# Mutating an antibody against a Staphylococcus felis ribosomal protein domain

The target is a ribosomal protein eL8/eL30/eS12/Gadd45 domain-containing protein from Staphylococcus felis: MNHQSFLNFLGIAMRAGKVKTGEAVILTELKKKQLKLVLIAKDASKNTQHQMINKCNTYQIPYRIVCDRFELGNALGKSARVNVGITDQGFAKKLISMIDE

The starting binder is an antibody Fv, with heavy and light variable domains: VH: DVQLQESGPSLVKPSQTLSLTCSVTGDSITSDNWSWIRKFPGNRLEYMGYVFSDGSARYNPSLKSRISITRDTSKNQYYLDLNSVTTEDTATYYCANFFQEYWGQGTLVTVSA VL: DIVLTQSPATLSVTPGNSVSLSCRASQSVEKNLHWYQQKSHESPRLLIKAASTRASGIPSRFSGSGSGTDFTLSINSVETEDFGMYFCQQMSKFPITFGGGTKLEIK

Structure prediction before any mutation:
Amino acid sequence: MNHQSFLNFLGIAMRAGKVKTGEAVILTELKKKQLKLVLIAKDASKNTQHQMINKCNTYQIPYRIVCDRFELGNALGKSARVNVGITDQGFAKKLISMIDE
Amino acid sequence: DVQLQESGPSLVKPSQTLSLTCSVTGDSITSDNWSWIRKFPGNRLEYMGYVFSDGSARYNPSLKSRISITRDTSKNQYYLDLNSVTTEDTATYYCANFFQEYWGQGTLVTVSA
Amino acid sequence: DIVLTQSPATLSVTPGNSVSLSCRASQSVEKNLHWYQQKSHESPRLLIKAASTRASGIPSRFSGSGSGTDFTLSINSVETEDFGMYFCQQMSKFPITFGGGTKLEIK
């Protein structure tokens, strides 16, 4: 995966209004089935990763463990972030293809 | 009951490499991220960097290419190597988990000719 | 790098009185601000994480508040065991940085 291209595209998704962040917000959007992808930082705690993965599996939403919290936060113009939700299928599909590449 | 213990030399000459070991007991080093932090004379703390659970690392830019943090999962240890030291690297060196809930006791390293 | 400015540099207090220690960030760190205590010849001890959450085993006389750029550590009814150094730390942006510390000493 080209890290900088991925992070740049994540920034585009944020500016398009297709990104949610914050554990409580992401859990709410998962319950509403409004998320198409959840990104989880690889430096998130074991408990944080397990909790979010379990919720994604419950609501059948794809997830990927990628980047660190500082990279994710910076791509969004925010403080460090361990969870990032994508609300648009087109952005989600492209992001997944970049990670799996 | 996670415990961390630093080990290594207490005296290093300028231009040499400072090498320290952190031994971790009570948890696997693959279950957390692990950091090196140092405290200079005068009570200034510097976060040096950390190693991820997958073995990759992130370093403070102030240390540039002088720093390496690595690990050996079979020994449950992680390591600091700091190259080309000067007297300004004299400090107490701590190992800690990522969120610094657990700290080693610290080891004073003096860089002196 | 995010600079954390702690004030005052030294704070003298009679045991039993309450104090507040200040930490100001050069840019917003949201709530990614942590407080540590370090007594002489000891390792730092985590007191407060995420601006306001006490770490495990920390007495209730310690409390933290603030978000963004201005943060406060409060100690109600200071005890003799509380004297020492106090540091704030941000984990909002890399590199992670610490404040210069406040020394809490007996008046």

Antibody residues carry the prefix H: or L:, and target residues have none. Numbering is sequential along each chain and follows no antibody scheme. All structures here are predictions, and every outcome comes from scoring those models, not from measurement.

At the center of the site is the target's Phe70, on a helix beside Arg69, surrounded by aromatic and aliphatic antibody side chains. To one side, the heavy chain meets the charged loop residues Lys42, Asp43 and Asp68. To the other, the light chain meets the loop from Lys78 to Arg81. Each variant is compared with the parent sequence, meaning the best design so far.

## L:S92A and L:F94W

In the third light-chain loop, L:Ser92 hydrogen-bonds to Ser79 and, backbone to backbone, to Ala80, while L:Phe94 rests against Phe70. What happens with alanine and tryptophan in their places?

Predicted affinity is much higher, and both mutations are carried forward. L:Ala92 keeps the backbone bond and now packs against Ser79, L:Trp94 stays on Phe70, and H:Tyr50 gains packing with Asp43. The larger ring may cover Phe70 better, though the two mutations cannot be credited separately.

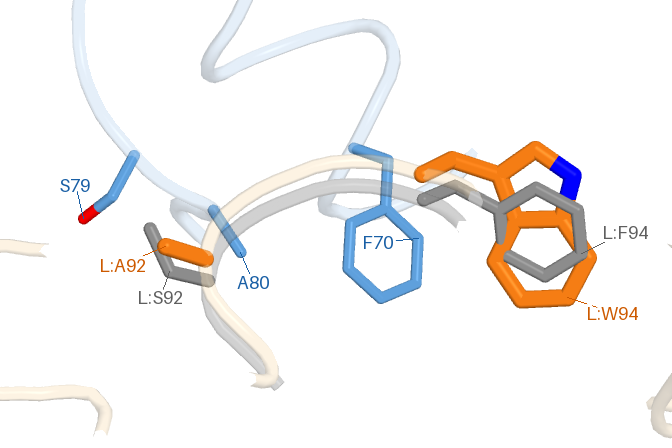
L:S92A and L:F94W, with old side chains in gray, new ones in orange and the target's Phe70, Ser79 and Ala80 in blue. The close-ups each come from a single predicted structure, whose polar contacts are dashed; some don't hold up in repeat predictions, and the text doesn't count them.

## H:S31Y and H:F98W

H:Ser31 only grazes Lys46, whereas H:Phe98 lies against Arg69 and Phe70. How do the larger tyrosine and tryptophan fare here?

This variant is far inferior by the score. The prediction finds no reliable placement for the antibody, so crowding by either ring is only a guess.

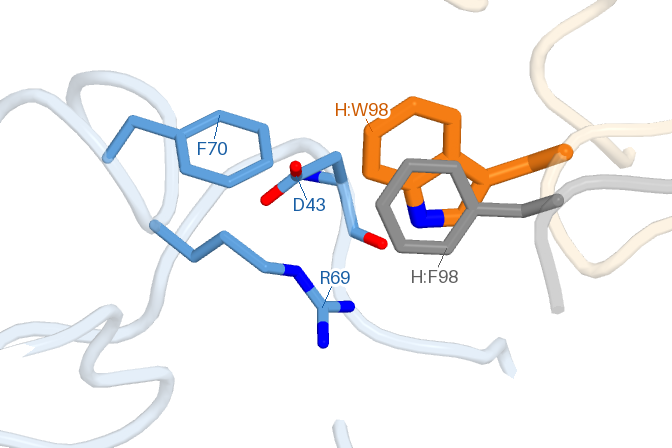
H:F98W with the target's Asp43, Arg69 and Phe70.

## H:N33S

H:Asn33 packs against Asp43 and hydrogen-bonds to its backbone. Can serine, also polar but shorter, do that job?

Predicted affinity is much lower. Serine hardly reaches Asp43, although H:Ser31 gains contact with Lys46, and H:Asp54 and H:Ser56 with Lys42. Asparagine's reach to the target backbone seems to matter more than those additions.

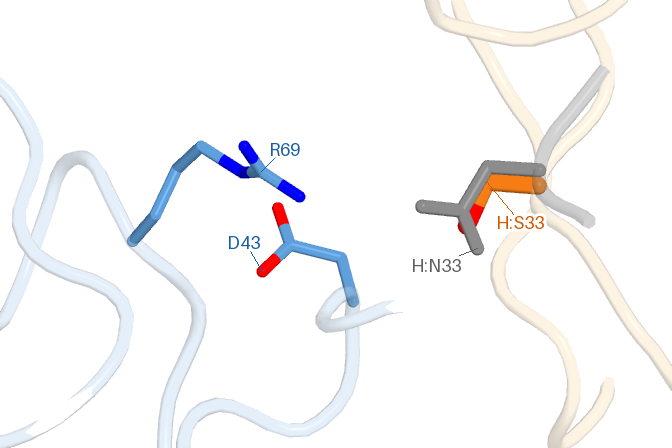
H:N33S beside the target's Asp43 and Arg69.

## L:I96E

L:Ile96 is one of the nonpolar side chains touching Phe70. What does glutamate do in its place?

The result is far inferior by the score, with no dependable model of the complex. A likely cause is the cost of burying a charge against a hydrophobic ring.

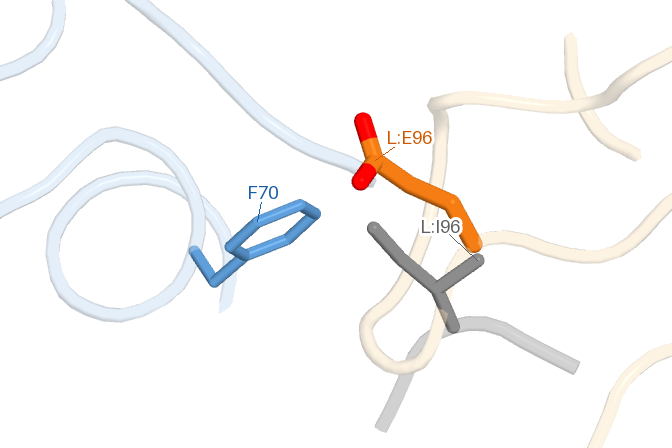
L:I96E next to the target's Phe70.

## H:F98Y

H:Phe98 contacts Arg69 and Phe70. What follows when tyrosine adds a hydroxyl to its ring?

Predicted affinity is lower. H:Tyr98 switches to packing and hydrogen bonding with Asp43, while H:Asn33 and H:Tyr50 lose their hydrogen bonds to that residue. The hydroxyl appears to compete with existing partners, and new links from H:Tyr50 to Asp68 and H:Asp54 to Lys42 do not compensate.

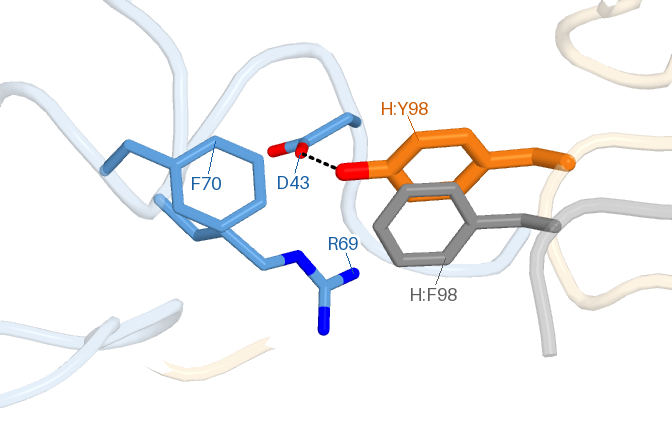
H:F98Y among the target's Asp43, Arg69 and Phe70.

## H:F52I and L:A92I

H:Phe52 spans Lys42, Asp43 and Asp68, and L:Ala92 sits against Ser79 and Ala80. Does isoleucine suit both positions?

By the score, the pair is far inferior, and the binding pose becomes uncertain. A branched side chain might fit poorly in place of either the flat ring or the small methyl group.

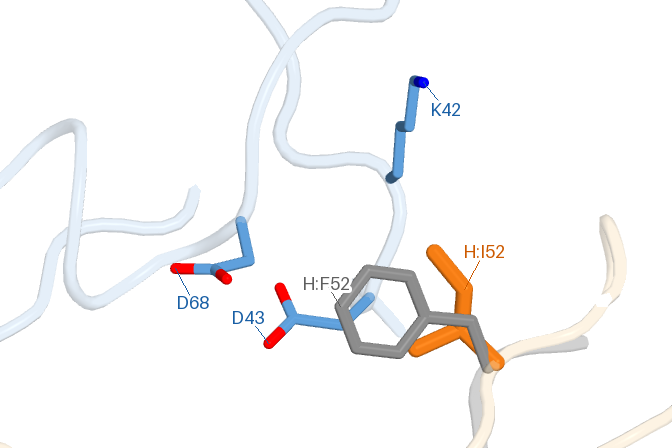
H:F52I with the target's Lys42, Asp43 and Asp68.

## L:E30G and L:A92S

L:Glu30 hydrogen-bonds to Ser79 and forms a salt bridge with Arg81, and L:Ala92 holds the same loop at Ser79 and Ala80. What if the first becomes glycine and the second returns to serine?

Predicted affinity is much lower, and no trustworthy pose emerges. The starting design accommodates L:Ser92, which makes the lost glutamate the likelier cause, but this variant does not isolate it.

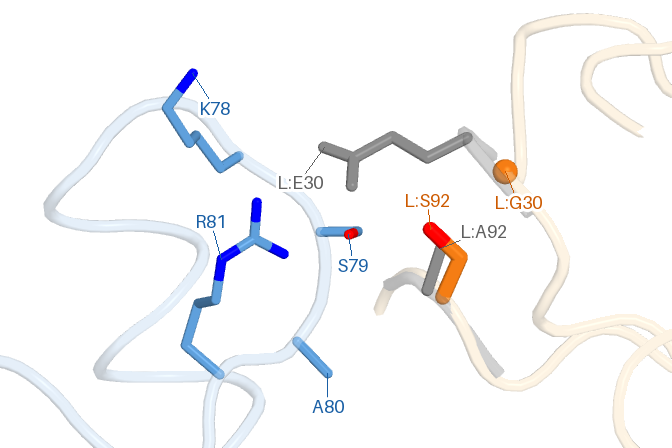
L:A92S and L:E30G along the target's Lys78, Ser79, Ala80 and Arg81.

## H:F99H

In the parent sequence, H:Phe99 makes only glancing contact with Arg69. How does a smaller, more polar histidine compare?

Histidine is superior by the score and joins the parent sequence. It touches Arg69 just as lightly, so the contacts do not explain the gain.

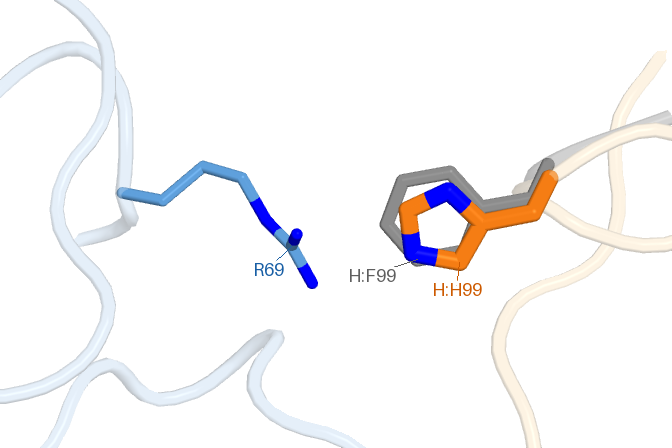
H:F99H near the target's Arg69.

## H:F52L and L:N32D

H:Phe52 covers Lys42, Asp43 and Asp68, while L:Asn32 brushes Ser79 and Ala80. What do leucine and aspartate change?

Predicted affinity is about the same, so the parent sequence stays. H:Leu52 retains Lys42 and Asp43 but loses Asp68, and L:Asp32 only skims Ala80. A new salt bridge from H:Asp54 to Lys42 and packing of H:Arg58 against Phe70 may offset the loss.

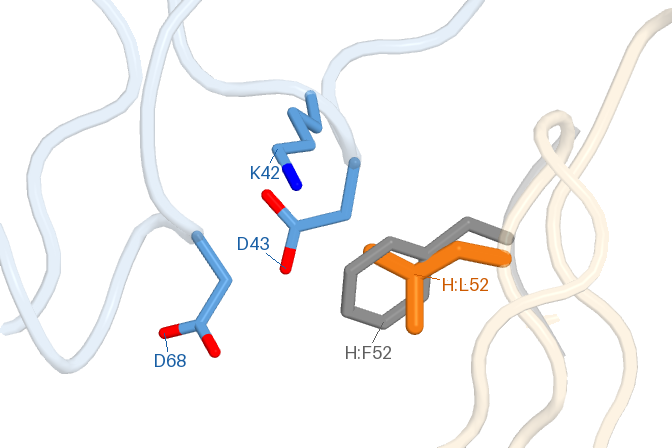
H:F52L facing the target's Lys42, Asp43 and Asp68.

## H:S53I and L:N32D

H:Ser53 scarcely meets Lys42, and L:Asn32 is similarly loose against Ser79 and Ala80. What happens when the same aspartate mutation is paired with isoleucine in place of H:Ser53?

Predicted affinity is higher, and both mutations enter the parent sequence. H:Ile53 packs against the helix residues Lys46 and Gln49, and H:Ser31 gains a bond between its backbone and that of Lys46. L:Asp32 again only skims Ala80. The added packing is a plausible explanation, though the aspartate may contribute.

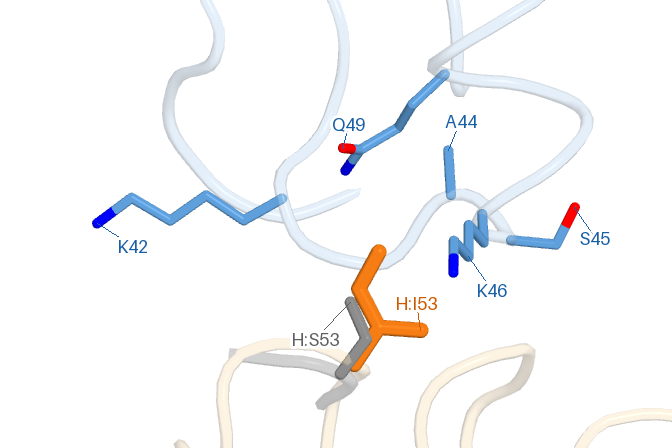
H:S53I with the target's Lys42, Ala44, Ser45, Lys46 and Gln49.

## H:R58I and L:A92L

H:Arg58 forms a salt bridge with Asp68 and leans on Phe70, while L:Ala92 adjoins Ser79 and Ala80. How do isoleucine and leucine perform there?

They are far inferior by the score, leaving the antibody without a convincing placement. The lost charge pair, extra bulk beside Ser79, or both could be responsible.

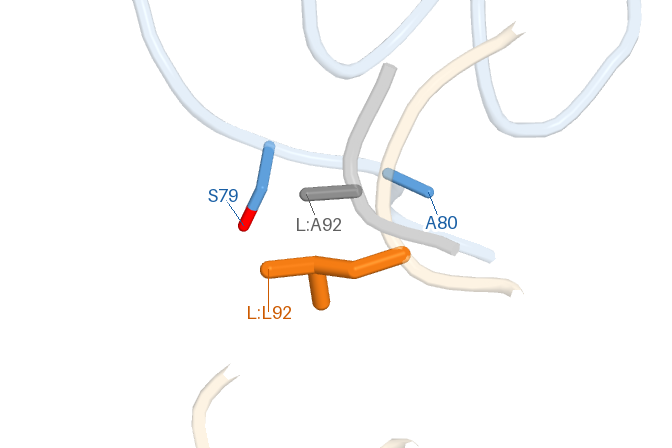
L:A92L beside the target's Ser79 and Ala80.

## H:N33Y and L:K93R

H:Asn33 and L:Lys93 hydrogen-bond to the target backbone, at Asp43 and Lys78 respectively. What comes of swapping in tyrosine and arginine?

Predicted affinity is much lower. H:Tyr33 bonds to the backbone of Lys42, Asp43 and Ala44, and L:Arg93 switches to Asn74. Meanwhile, H:Ser31 loses its bond to Lys46 and H:Ile53 leaves Gln49. The new hydrogen bonds may come at the expense of the surrounding fit.

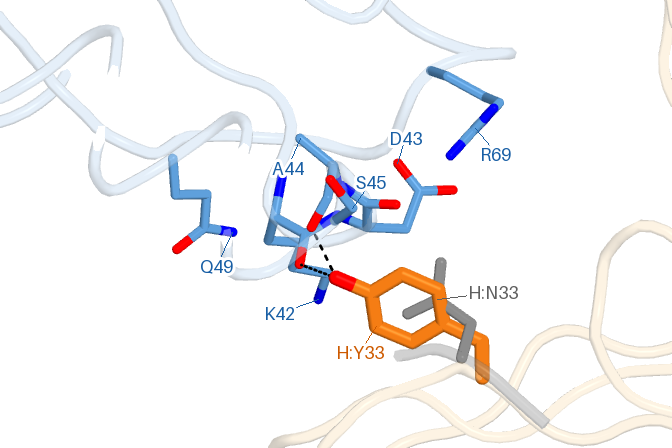
H:N33Y with the target's Lys42 through Ser45, Gln49 and Arg69.

## H:I53V and L:V29A

H:Ile53 rests on Lys46 and Gln49, and L:Val29 just reaches Ser79. Does trimming them to valine and alanine matter?

The score is essentially unchanged, and neither mutation is kept. H:Val53 packs against Ser45 instead, while L:Ala29 has no consistent target contact. A smaller hydrophobic residue can apparently find alternative packing at this edge of the heavy chain.

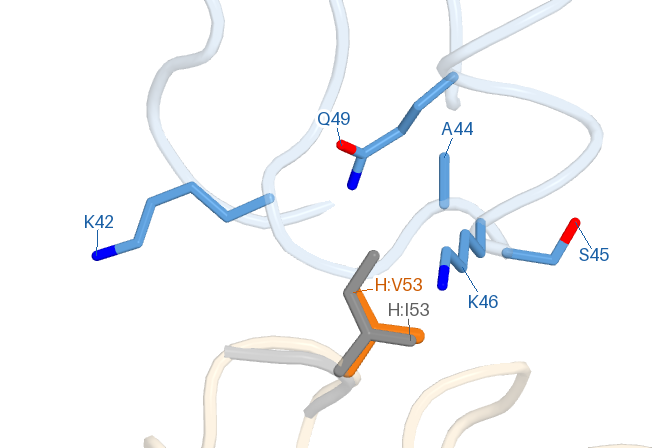
H:I53V near the target's Lys42, Ala44, Ser45, Lys46 and Gln49.

## H:S31D and L:V29Q

H:Ser31 shares a backbone hydrogen bond with Lys46, and L:Val29 lies at the fringe of Ser79. What is the effect of aspartate and glutamine?

Predicted affinity stays about level, and the parent sequence is retained. H:Asp31 keeps the bond and adds a salt bridge to Lys46, while the backbone of L:Gln29 bonds to Ser79. Such peripheral polar contacts may do little more than replace interactions with water.

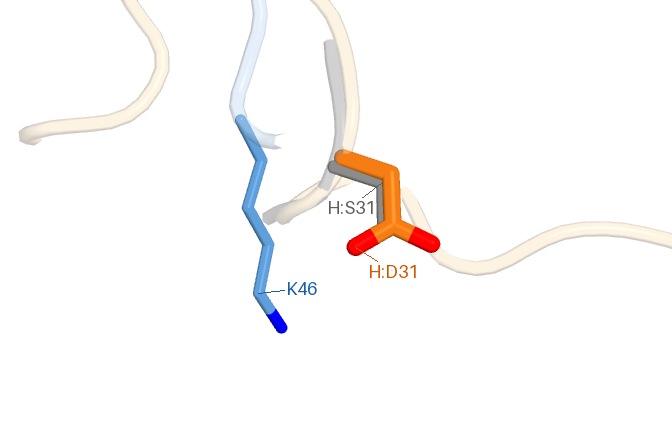
H:S31D next to the target's Lys46.

## H:Y50L

H:Tyr50 hydrogen-bonds to Asp43 and packs against both Asp43 and Phe70. Can leucine stand in for it?

Leucine is far inferior by the score. It makes no lasting target contact, and the links from H:Ser31 and H:Ile53 to the Lys46 helix disappear, although H:Asp54 gains a salt bridge to Lys42. Tyrosine probably suits this spot because it serves a polar and a nonpolar partner at once.

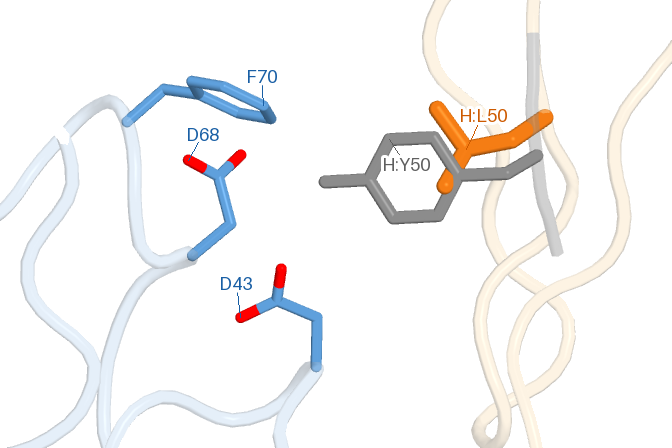
H:Y50L with the target's Asp43, Asp68 and Phe70.

## L:W94F and L:I96L

L:Trp94 and L:Ile96 both press against Phe70. How do the chemically similar phenylalanine and leucine compare?

Predicted affinity is lower, so the pair is dropped. Both new residues still touch Phe70, but H:Ile53 loses Gln49. Side-chain size and shape around Phe70 seem to matter, though either mutation could account for the decline.

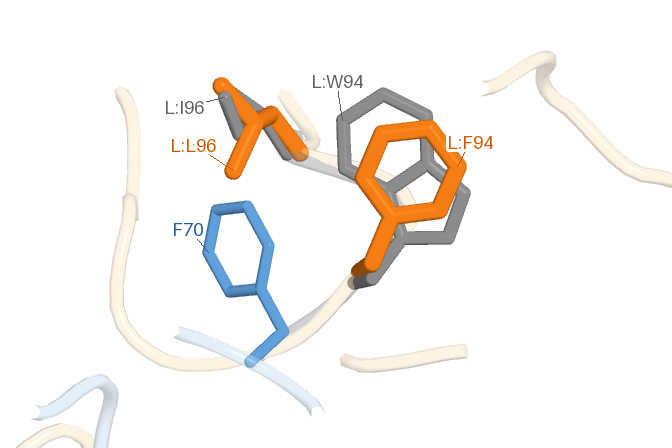
L:W94F and L:I96L around the target's Phe70.

## The resulting design

The best design carries H:S53I, H:F99H, L:N32D, L:S92A and L:F94W. Its predicted affinity is much higher than that of the starting antibody, and its interface is modelled with confidence.

Its sequence is: VH: DVQLQESGPSLVKPSQTLSLTCSVTGDSITSDNWSWIRKFPGNRLEYMGYVFIDGSARYNPSLKSRISITRDTSKNQYYLDLNSVTTEDTATYYCANFHQEYWGQGTLVTVSA VL: DIVLTQSPATLSVTPGNSVSLSCRASQSVEKDLHWYQQKSHESPRLLIKAASTRASGIPSRFSGSGSGTDFTLSINSVETEDFGMYFCQQMAKWPITFGGGTKLEIK

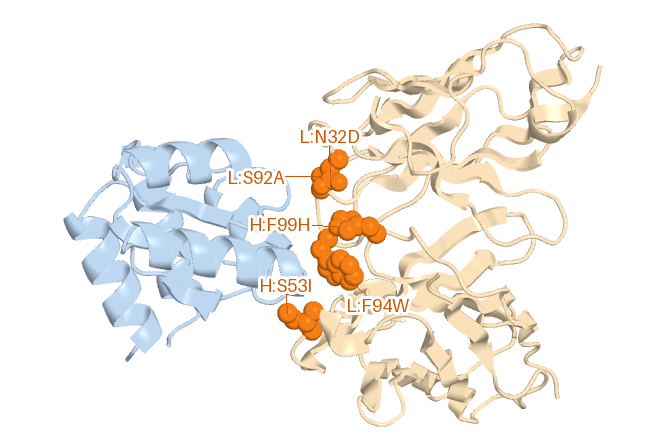
The whole final complex, with the target in pale blue, the antibody in pale orange and the side chains that differ from the start as orange spheres.

## What this target wants from a binder

The predictions favor a hydrophobic enclosure for Phe70, built from a large aromatic at L:Trp94, a branched aliphatic at L:Ile96 and the ring of H:Tyr50. They also favor hydrogen bonds to Asp43 from H:Tyr50 and H:Asn33, with a plain phenyl ring at H:Phe98 against Arg69.

Around this core, the best model pairs H:Arg58 with Asp68 and L:Glu30 with Arg81, keeps L:Ala92 small beside Ser79, and has L:Lys93 bond to the Lys78 backbone. H:Phe52 and H:Ile53 supply hydrophobic packing, and leucine and valine respectively appear tolerable there. These preferences come from paired mutations, so they are less certain. Histidine is favored over phenylalanine at H:His99, for no evident structural reason.

The predictions disfavor a charge in place of L:Ile96, enlarging H:Phe98, and shortening H:Asn33 or H:Tyr50. Extra hydrogen bonds and salt bridges are no guarantee of higher predicted affinity, especially when they displace contacts already in place.